Nanobody mutations against a class I cytochrome c

The target is a class I cytochrome c from Bacillales: MKKRLLIASLALLTLGACSNDDQATKNKHNKQNTEAADSLYKQNCARCHGVDLQGNIGPSLQKIGSKYSAKEIKGIIENGRNGMPGGILTGGDAKLLGEWLQKNYK

The starting nanobody, numbered sequentially along its chain: QVQLVESGGGLVQAGDSLTLSCAASGRTSGVVAMGWFRQHPGKEREFVASITWSGDITYYADSVKGRFTISRDDVKNMVYLQMNSLKPEDTAVYYCAALRLEISGSRRSLTFYWGQGTQVTVSS

Computed backbone of the complex, before any changes:
């Protein structure tokens, strides 16, 4: 009897811990992606588009998420557009930045 | 590697017009955009206007929209800023800038080149 009660208690604790760990891991991953995107923007984009996305030699990006999907923004970053050269960022970094821009700047 | 020389600054009265010119020389083949920035006394340099080299697409700071016009002459490697309806708050040193695409192997980066600046003073 005591061994079955201990096993049941451990199972409940592990289920709760897994659920909490999954949520904490998801929240940590989202925060790391946001911080990485901000860093990528400042290092690669801010000189042309402004530290606050207000525009500089390149246009304002403050409403870019209202104009384009994340996939479209990724494509613009990789391929270029209208005098903005492509390939400054590619692959996962371009995807991350495109999603960040689309989500946060509408 | 890109040299920029501004001209056309001076002292004018509010409501006047002025045209700034920028001559580009050196390794201009990689230039993708040119533009104008200005620096008010005691402040950081701020964007004014830009034009893309391939599509003649223009961008303007909100404070100058409708009053300023950027244009270029690719035969002469010149960029112009027509400034109309000038205000005392337009008083600044105006800098020409060029943005050049630098390619090294598979790496791509953008480099700003700057002129020496030309003073524009608008008295009320």

All structures and outcomes here are computational predictions, judged at the binding interface rather than measured.

1. Q: What does Gly35→Trp do in the nanobody's CDR1? A: It is computed to be unfavorable. Neither the start nor this variant settles into a reliable pose, so contacts cannot explain the result. The start remains the running best.

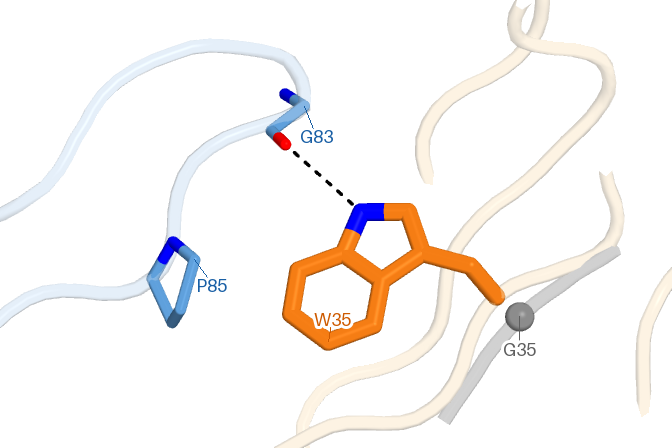
Gly35→Trp near target Gly83 and Pro85, with the old binder laid onto the new pose; old side chains are gray, new ones orange and target residues blue. The close-ups each come from a single predicted structure, whose polar contacts are dashed; the description keeps to bonds found in a majority of the models.

2. Q: How do Leu101→His, Leu110→His and Thr111→Leu fare together in CDR3? A: The set is computed to be unfavorable and is dropped. Two hydrophobic side chains become polar while a third position does the reverse, but the pose stays uncertain and no single mutation can be blamed.

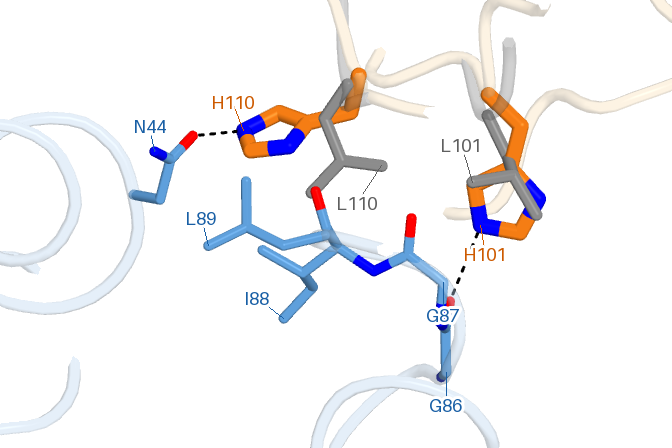
Leu101→His and Leu110→His near target Asn44 and Gly86 through Leu89, with the old binder laid onto the new pose.

3. Q: What about Arg108→Met in CDR3? A: This mutation is computed to be unfavorable, so arginine stays. Methionine gives up a positive charge and hydrogen-bond donors, though without a trustworthy pose that loss cannot be tied to any contact.

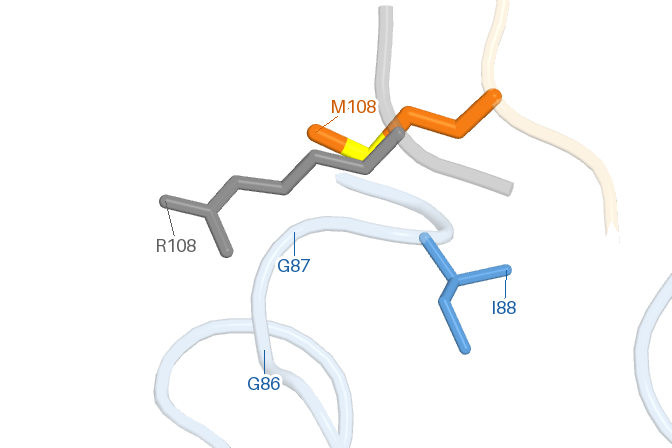
Arg108→Met beside target Gly86, Gly87 and Ile88.

4. Q: Does Thr111→Asn in CDR3 make a difference? A: The computed effect is about neutral. One small polar side chain replaces another, the placement on the target is still unresolved, and the start remains the running best.

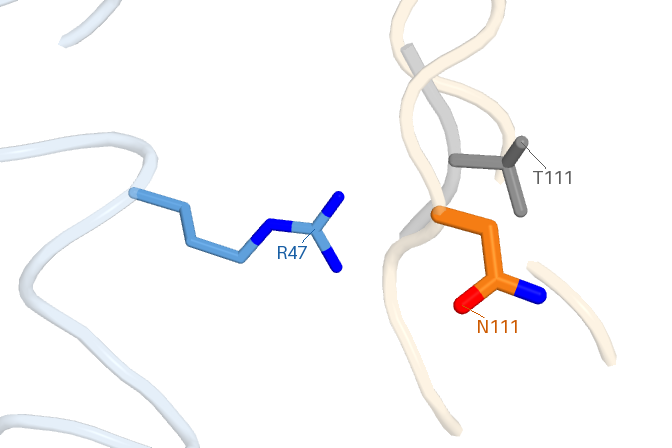
Thr111→Asn beside target Arg47.

5. Q: What follows from Ile57→Phe in the nanobody's CDR2? A: It is computed to be favorable. A credible pose emerges, with the new ring resting against Asn82 in a target loop. A flat aromatic face may cover this spot better than branched isoleucine does. This variant becomes the running best.

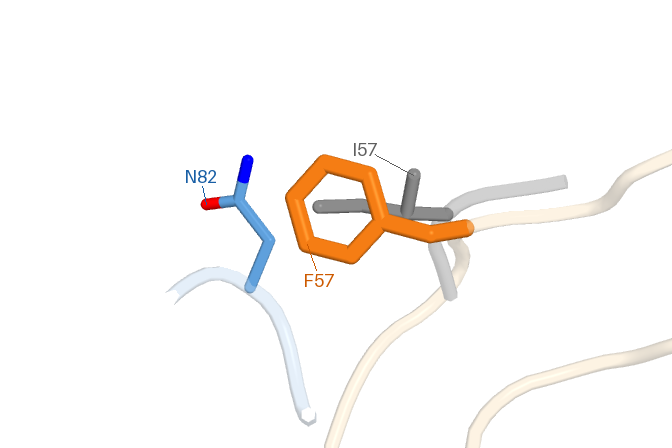
Ile57→Phe beside target Asn82.

6. Q: What happens with Val32→Ile in CDR1, Phe57→Ala in CDR2 and Ser109→Arg in CDR3? A: Together they are computed to be unfavorable and are discarded. In the running best, Val32 lies against target Pro85, Phe57 meets target Asn82, and Ser109 grazes target Ile88. The variant has no dependable pose. Removing the ring is a plausible cause, but the other mutations may contribute.

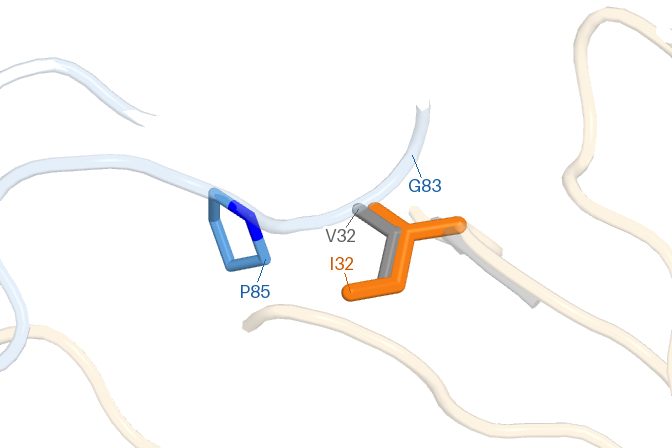
Val32→Ile beside target Gly83 and Pro85.

7. Q: How does Leu110→Val in CDR3 turn out? A: The change is computed to be unfavorable, and leucine is retained. Leu110 nestles against target Pro85 and Ile88, whereas with valine the pose becomes uncertain. Valine is also hydrophobic but shorter, which suggests that this patch needs leucine's reach.

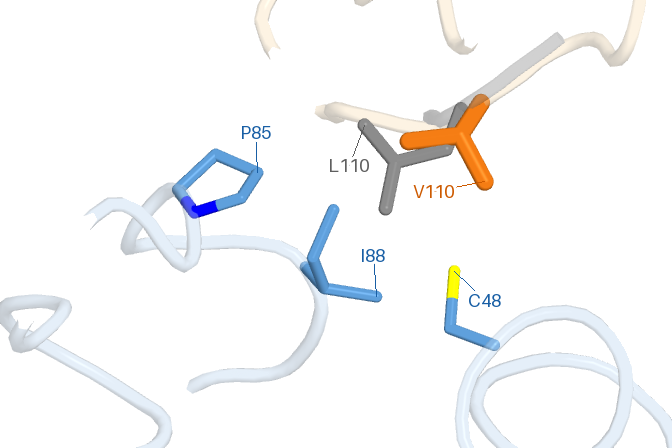
Leu110→Val with target Cys48, Pro85 and Ile88.

8. Q: What comes of Trp53→Met and Ser106→Gly, in CDR2 and CDR3, with Phe112→Ala in CDR3? A: This variant is computed to be strongly unfavorable and is dropped. Trp53 and Ser106 make no lasting target contact, while Phe112 packs against target Arg47 and Ile57. The pose is no longer reliable, perhaps because that ring is gone, although the trio does not isolate it.

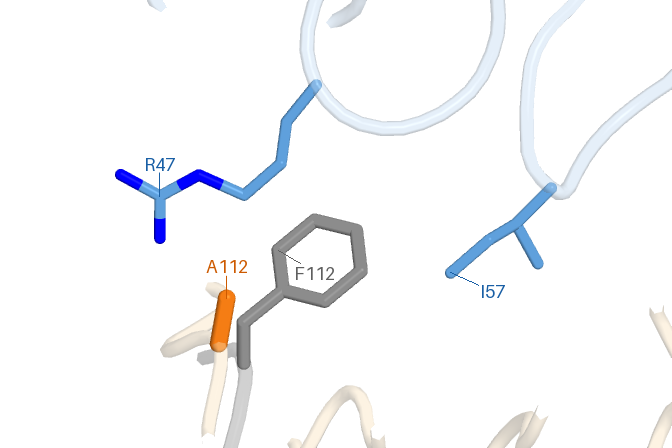
Phe112→Ala beside target Arg47 and Ile57.

9. Q: What is the effect of Ala33→Met in CDR1? A: The mutation is computed to be favorable and joins the running best. Both side chains touch target Ile57, so the partner is unchanged. Long, flexible methionine probably fills more of the space around that hydrophobic residue than alanine's methyl group can.

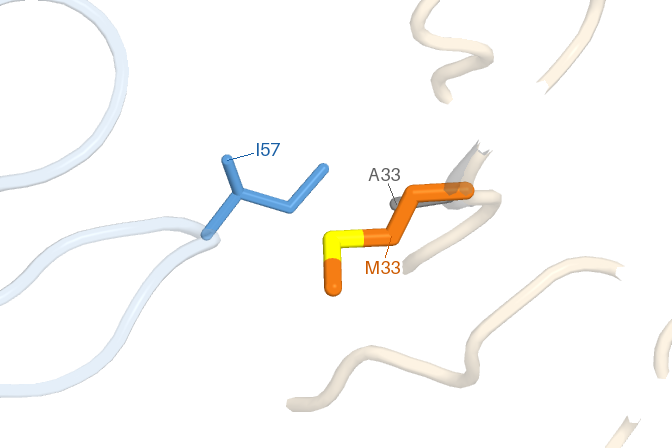
Ala33→Met beside target Ile57.

10. Q: And Tyr59→Arg in CDR2? A: This is computed to be favorable and is carried forward. Tyrosine lies on target Pro59 and hydrogen-bonds to the backbone of target Asn82. Arginine gives up that bond but bonds to the backbone of target Asn56, Ile57 and Gly58, while packing against Gly58 and Pro59. Its guanidinium group is rich in donors, which likely suits the loop's exposed carbonyls.

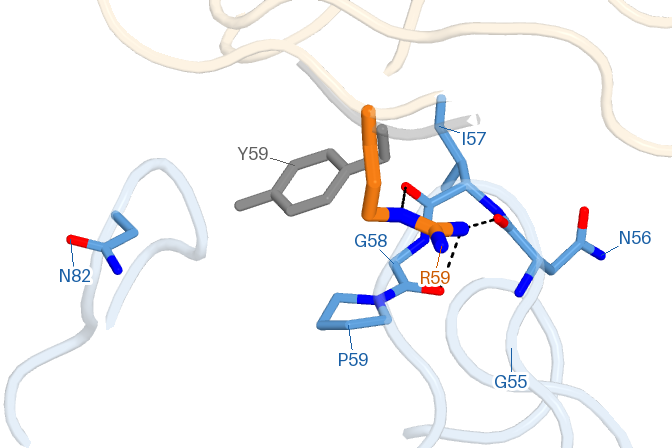
Tyr59→Arg with target Gly55 through Pro59 and Asn82.

11. Q: How do Trp53→Leu, Phe57→Ala and Arg59→Tyr fare, all in CDR2? A: The combination is computed to be strongly unfavorable and is not kept. Alanine loses the contact with target Asn82, and tyrosine retains only the packing on target Pro59, without arginine's backbone bonds. Position 53 stays off the target. Nanobody Thr52 gains a contact with target Gly83, apparently too little to compensate.

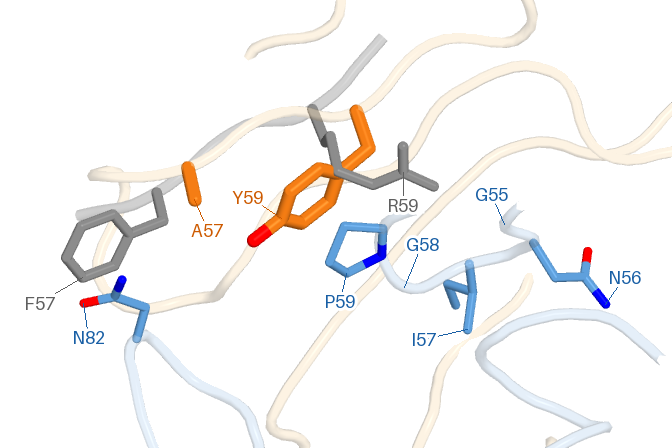
Arg59→Tyr and Phe57→Ala with target Gly55 through Pro59 and Asn82.

12. Q: What about Ser50→Asn and Arg59→Asn in CDR2, with Phe112→Glu in CDR3? A: These are computed to be strongly unfavorable, leaving the running best unchanged. Ser50 packs against target Ile57 and bonds to its backbone, Arg59 grips the same loop, and Phe112 touches target Arg47, Cys48 and Ile57. With all three replaced, no convincing pose remains. Glutamate could in principle pair with target Arg47, but it offers little nonpolar surface; its own share of the loss is unknown.

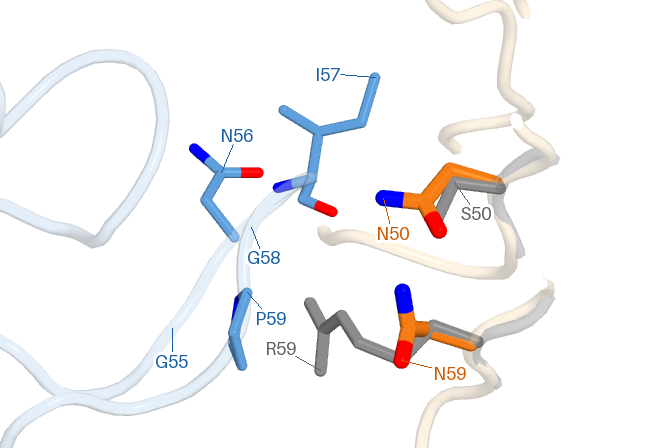
Arg59→Asn and Ser50→Asn beside target Gly55 through Pro59, with the variant laid onto the earlier design's pose.

13. Q: What does Phe112→Trp in CDR3 do alone? A: It is computed to be strongly unfavorable, so phenylalanine stays. Tryptophan still meets target Arg47 and Ile57 but loses Cys48, while nanobody Thr52 picks up target Gly83. The larger ring may sit poorly among its present neighbors.

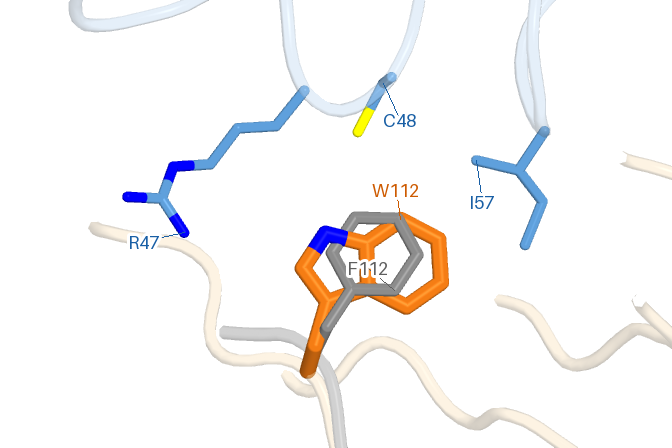
Phe112→Trp with target Arg47, Cys48 and Ile57.

14. Q: What happens when Ser109→Met, Leu110→Trp and Phe112→Trp are combined in CDR3? A: The result is computed to be strongly unfavorable and is set aside. Position 109 loses its light touch on target Ile88. Trp110 keeps Ile88 but trades target Pro85 for Arg47, and Trp112 holds only target Ile57. Nanobody Arg108 shifts its backbone bonding from target Gly86 to Gly87 and Ile88 and stops packing on Gly87, while Thr52 again meets target Gly83. The added bulk may be displacing CDR3.

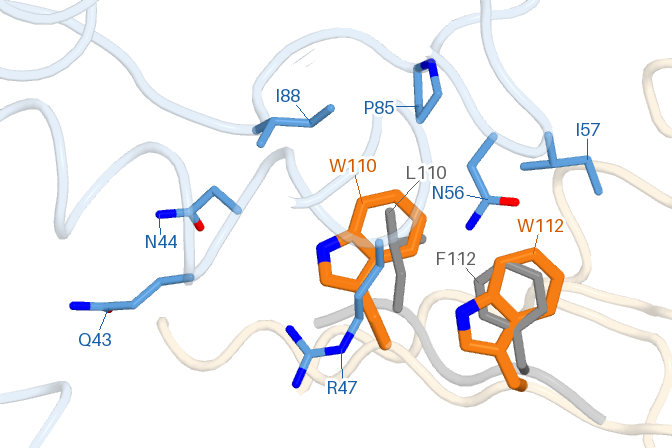
Leu110→Trp and Phe112→Trp with target Arg47, Ile57, Pro85 and Ile88, with the old binder laid onto the new pose.

15. Q: How does Trp53→Leu in CDR2 fare alone? A: It is computed to be about neutral and is not adopted. Neither side chain holds a steady target contact, and the contact gained between nanobody Thr52 and target Gly83 brings no clear benefit. This suggests that the loss in variant 11 came mainly from positions 57 and 59.

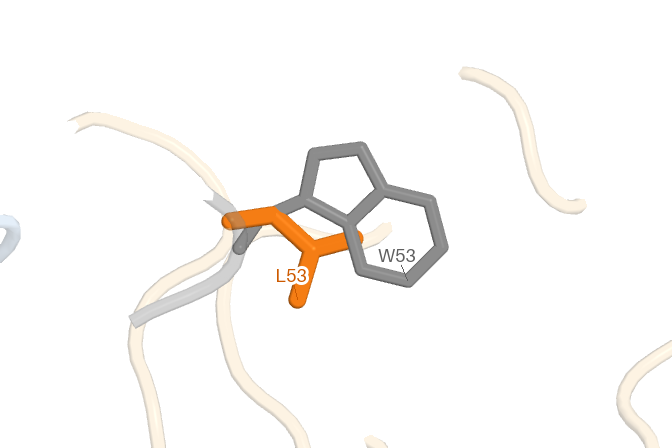
Trp53→Leu, with no target residue close enough to be drawn.

16. Q: What does Leu99→Ile change in CDR3? A: Its computed effect is roughly neutral, so the running best stands. Leucine touches target Cys48, whereas isoleucine touches target Ile57. One nonpolar contact seems to be exchanged for another of similar value.

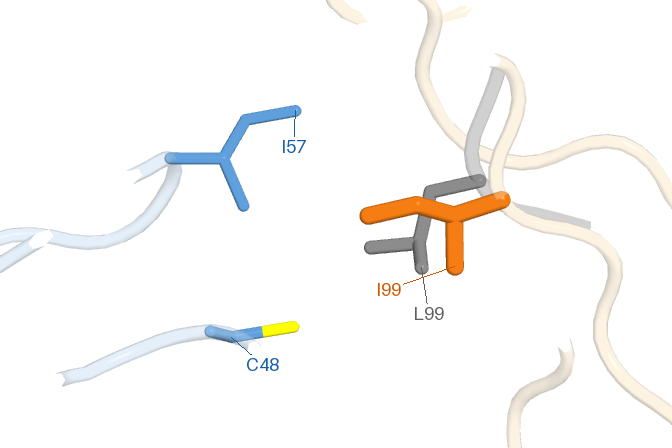
Leu99→Ile with target Cys48 and Ile57.

17. Q: What results from Val31→Ile in CDR1 with Leu99→Ile and Phe112→Trp in CDR3? A: The trio is computed to be favorable and becomes the running best. Position 31 has no steady target contact before or after, Ile99 moves from target Cys48 to Ile57, and nanobody Thr52 meets target Gly83. Trp112 now reaches target Arg47, Cys48 and Ile57 together. Ile99 may leave room for the larger ring near Cys48, which would explain the contrast with variant 13, but an indirect role for Ile31 cannot be excluded.

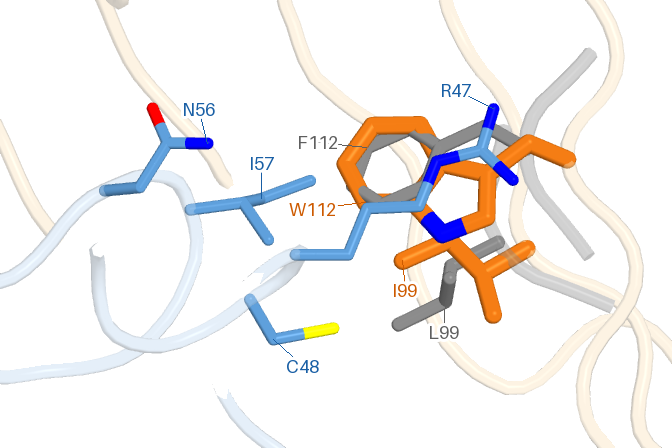
Phe112→Trp and Leu99→Ile with target Arg47, Cys48, Asn56 and Ile57.

The best design overall is variant 17, carrying Val31→Ile, Ala33→Met, Ile57→Phe, Tyr59→Arg, Leu99→Ile and Phe112→Trp. It is computed to be far more favorable than the start and has a confidently predicted interface.

Its sequence is: QVQLVESGGGLVQAGDSLTLSCAASGRTSGIVMMGWFRQHPGKEREFVASITWSGDFTRYADSVKGRFTISRDDVKNMVYLQMNSLKPEDTAVYYCAAIRLEISGSRRSLTWYWGQGTQVTVSS

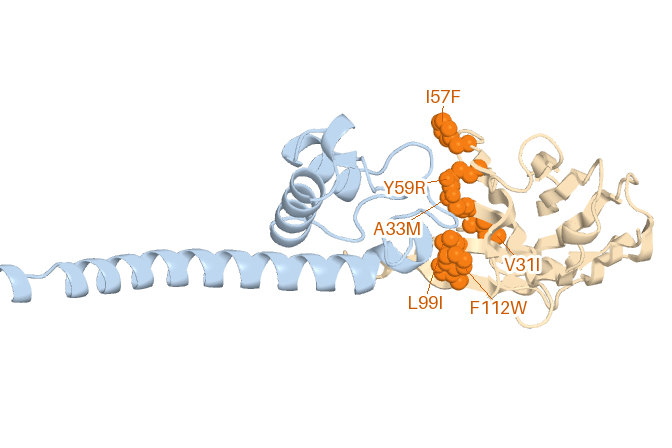
The final complex, with the target pale blue, the binder pale orange and side chains that differ from the start as orange spheres.

The predictions favor a binder that surrounds target Ile57 with hydrophobic side chains: Met33, Ile99, Trp112 and the framework's Phe37 and Phe47. They also favor hydrogen bonds to that loop's backbone, supplied by the nanobody's small Ser50 and long Arg59. On the target's other contacted loop, they favor the aromatic Phe57 against Asn82 and the aliphatic Val32, Leu101 and Leu110 against Pro85, with Leu110 also reaching Ile88. Nanobody Arg108 lies on target Gly87.

Against the target's helical Arg47 and Cys48, the predictions favor an aromatic ring at nanobody position 112, with tryptophan preferred only in the company of Ile99 and Ile31. They disfavor shortening Leu110, combinations that strip Phe57 or Arg59, and combinations that leave position 112 without a ring or crowd CDR3 with several larger side chains.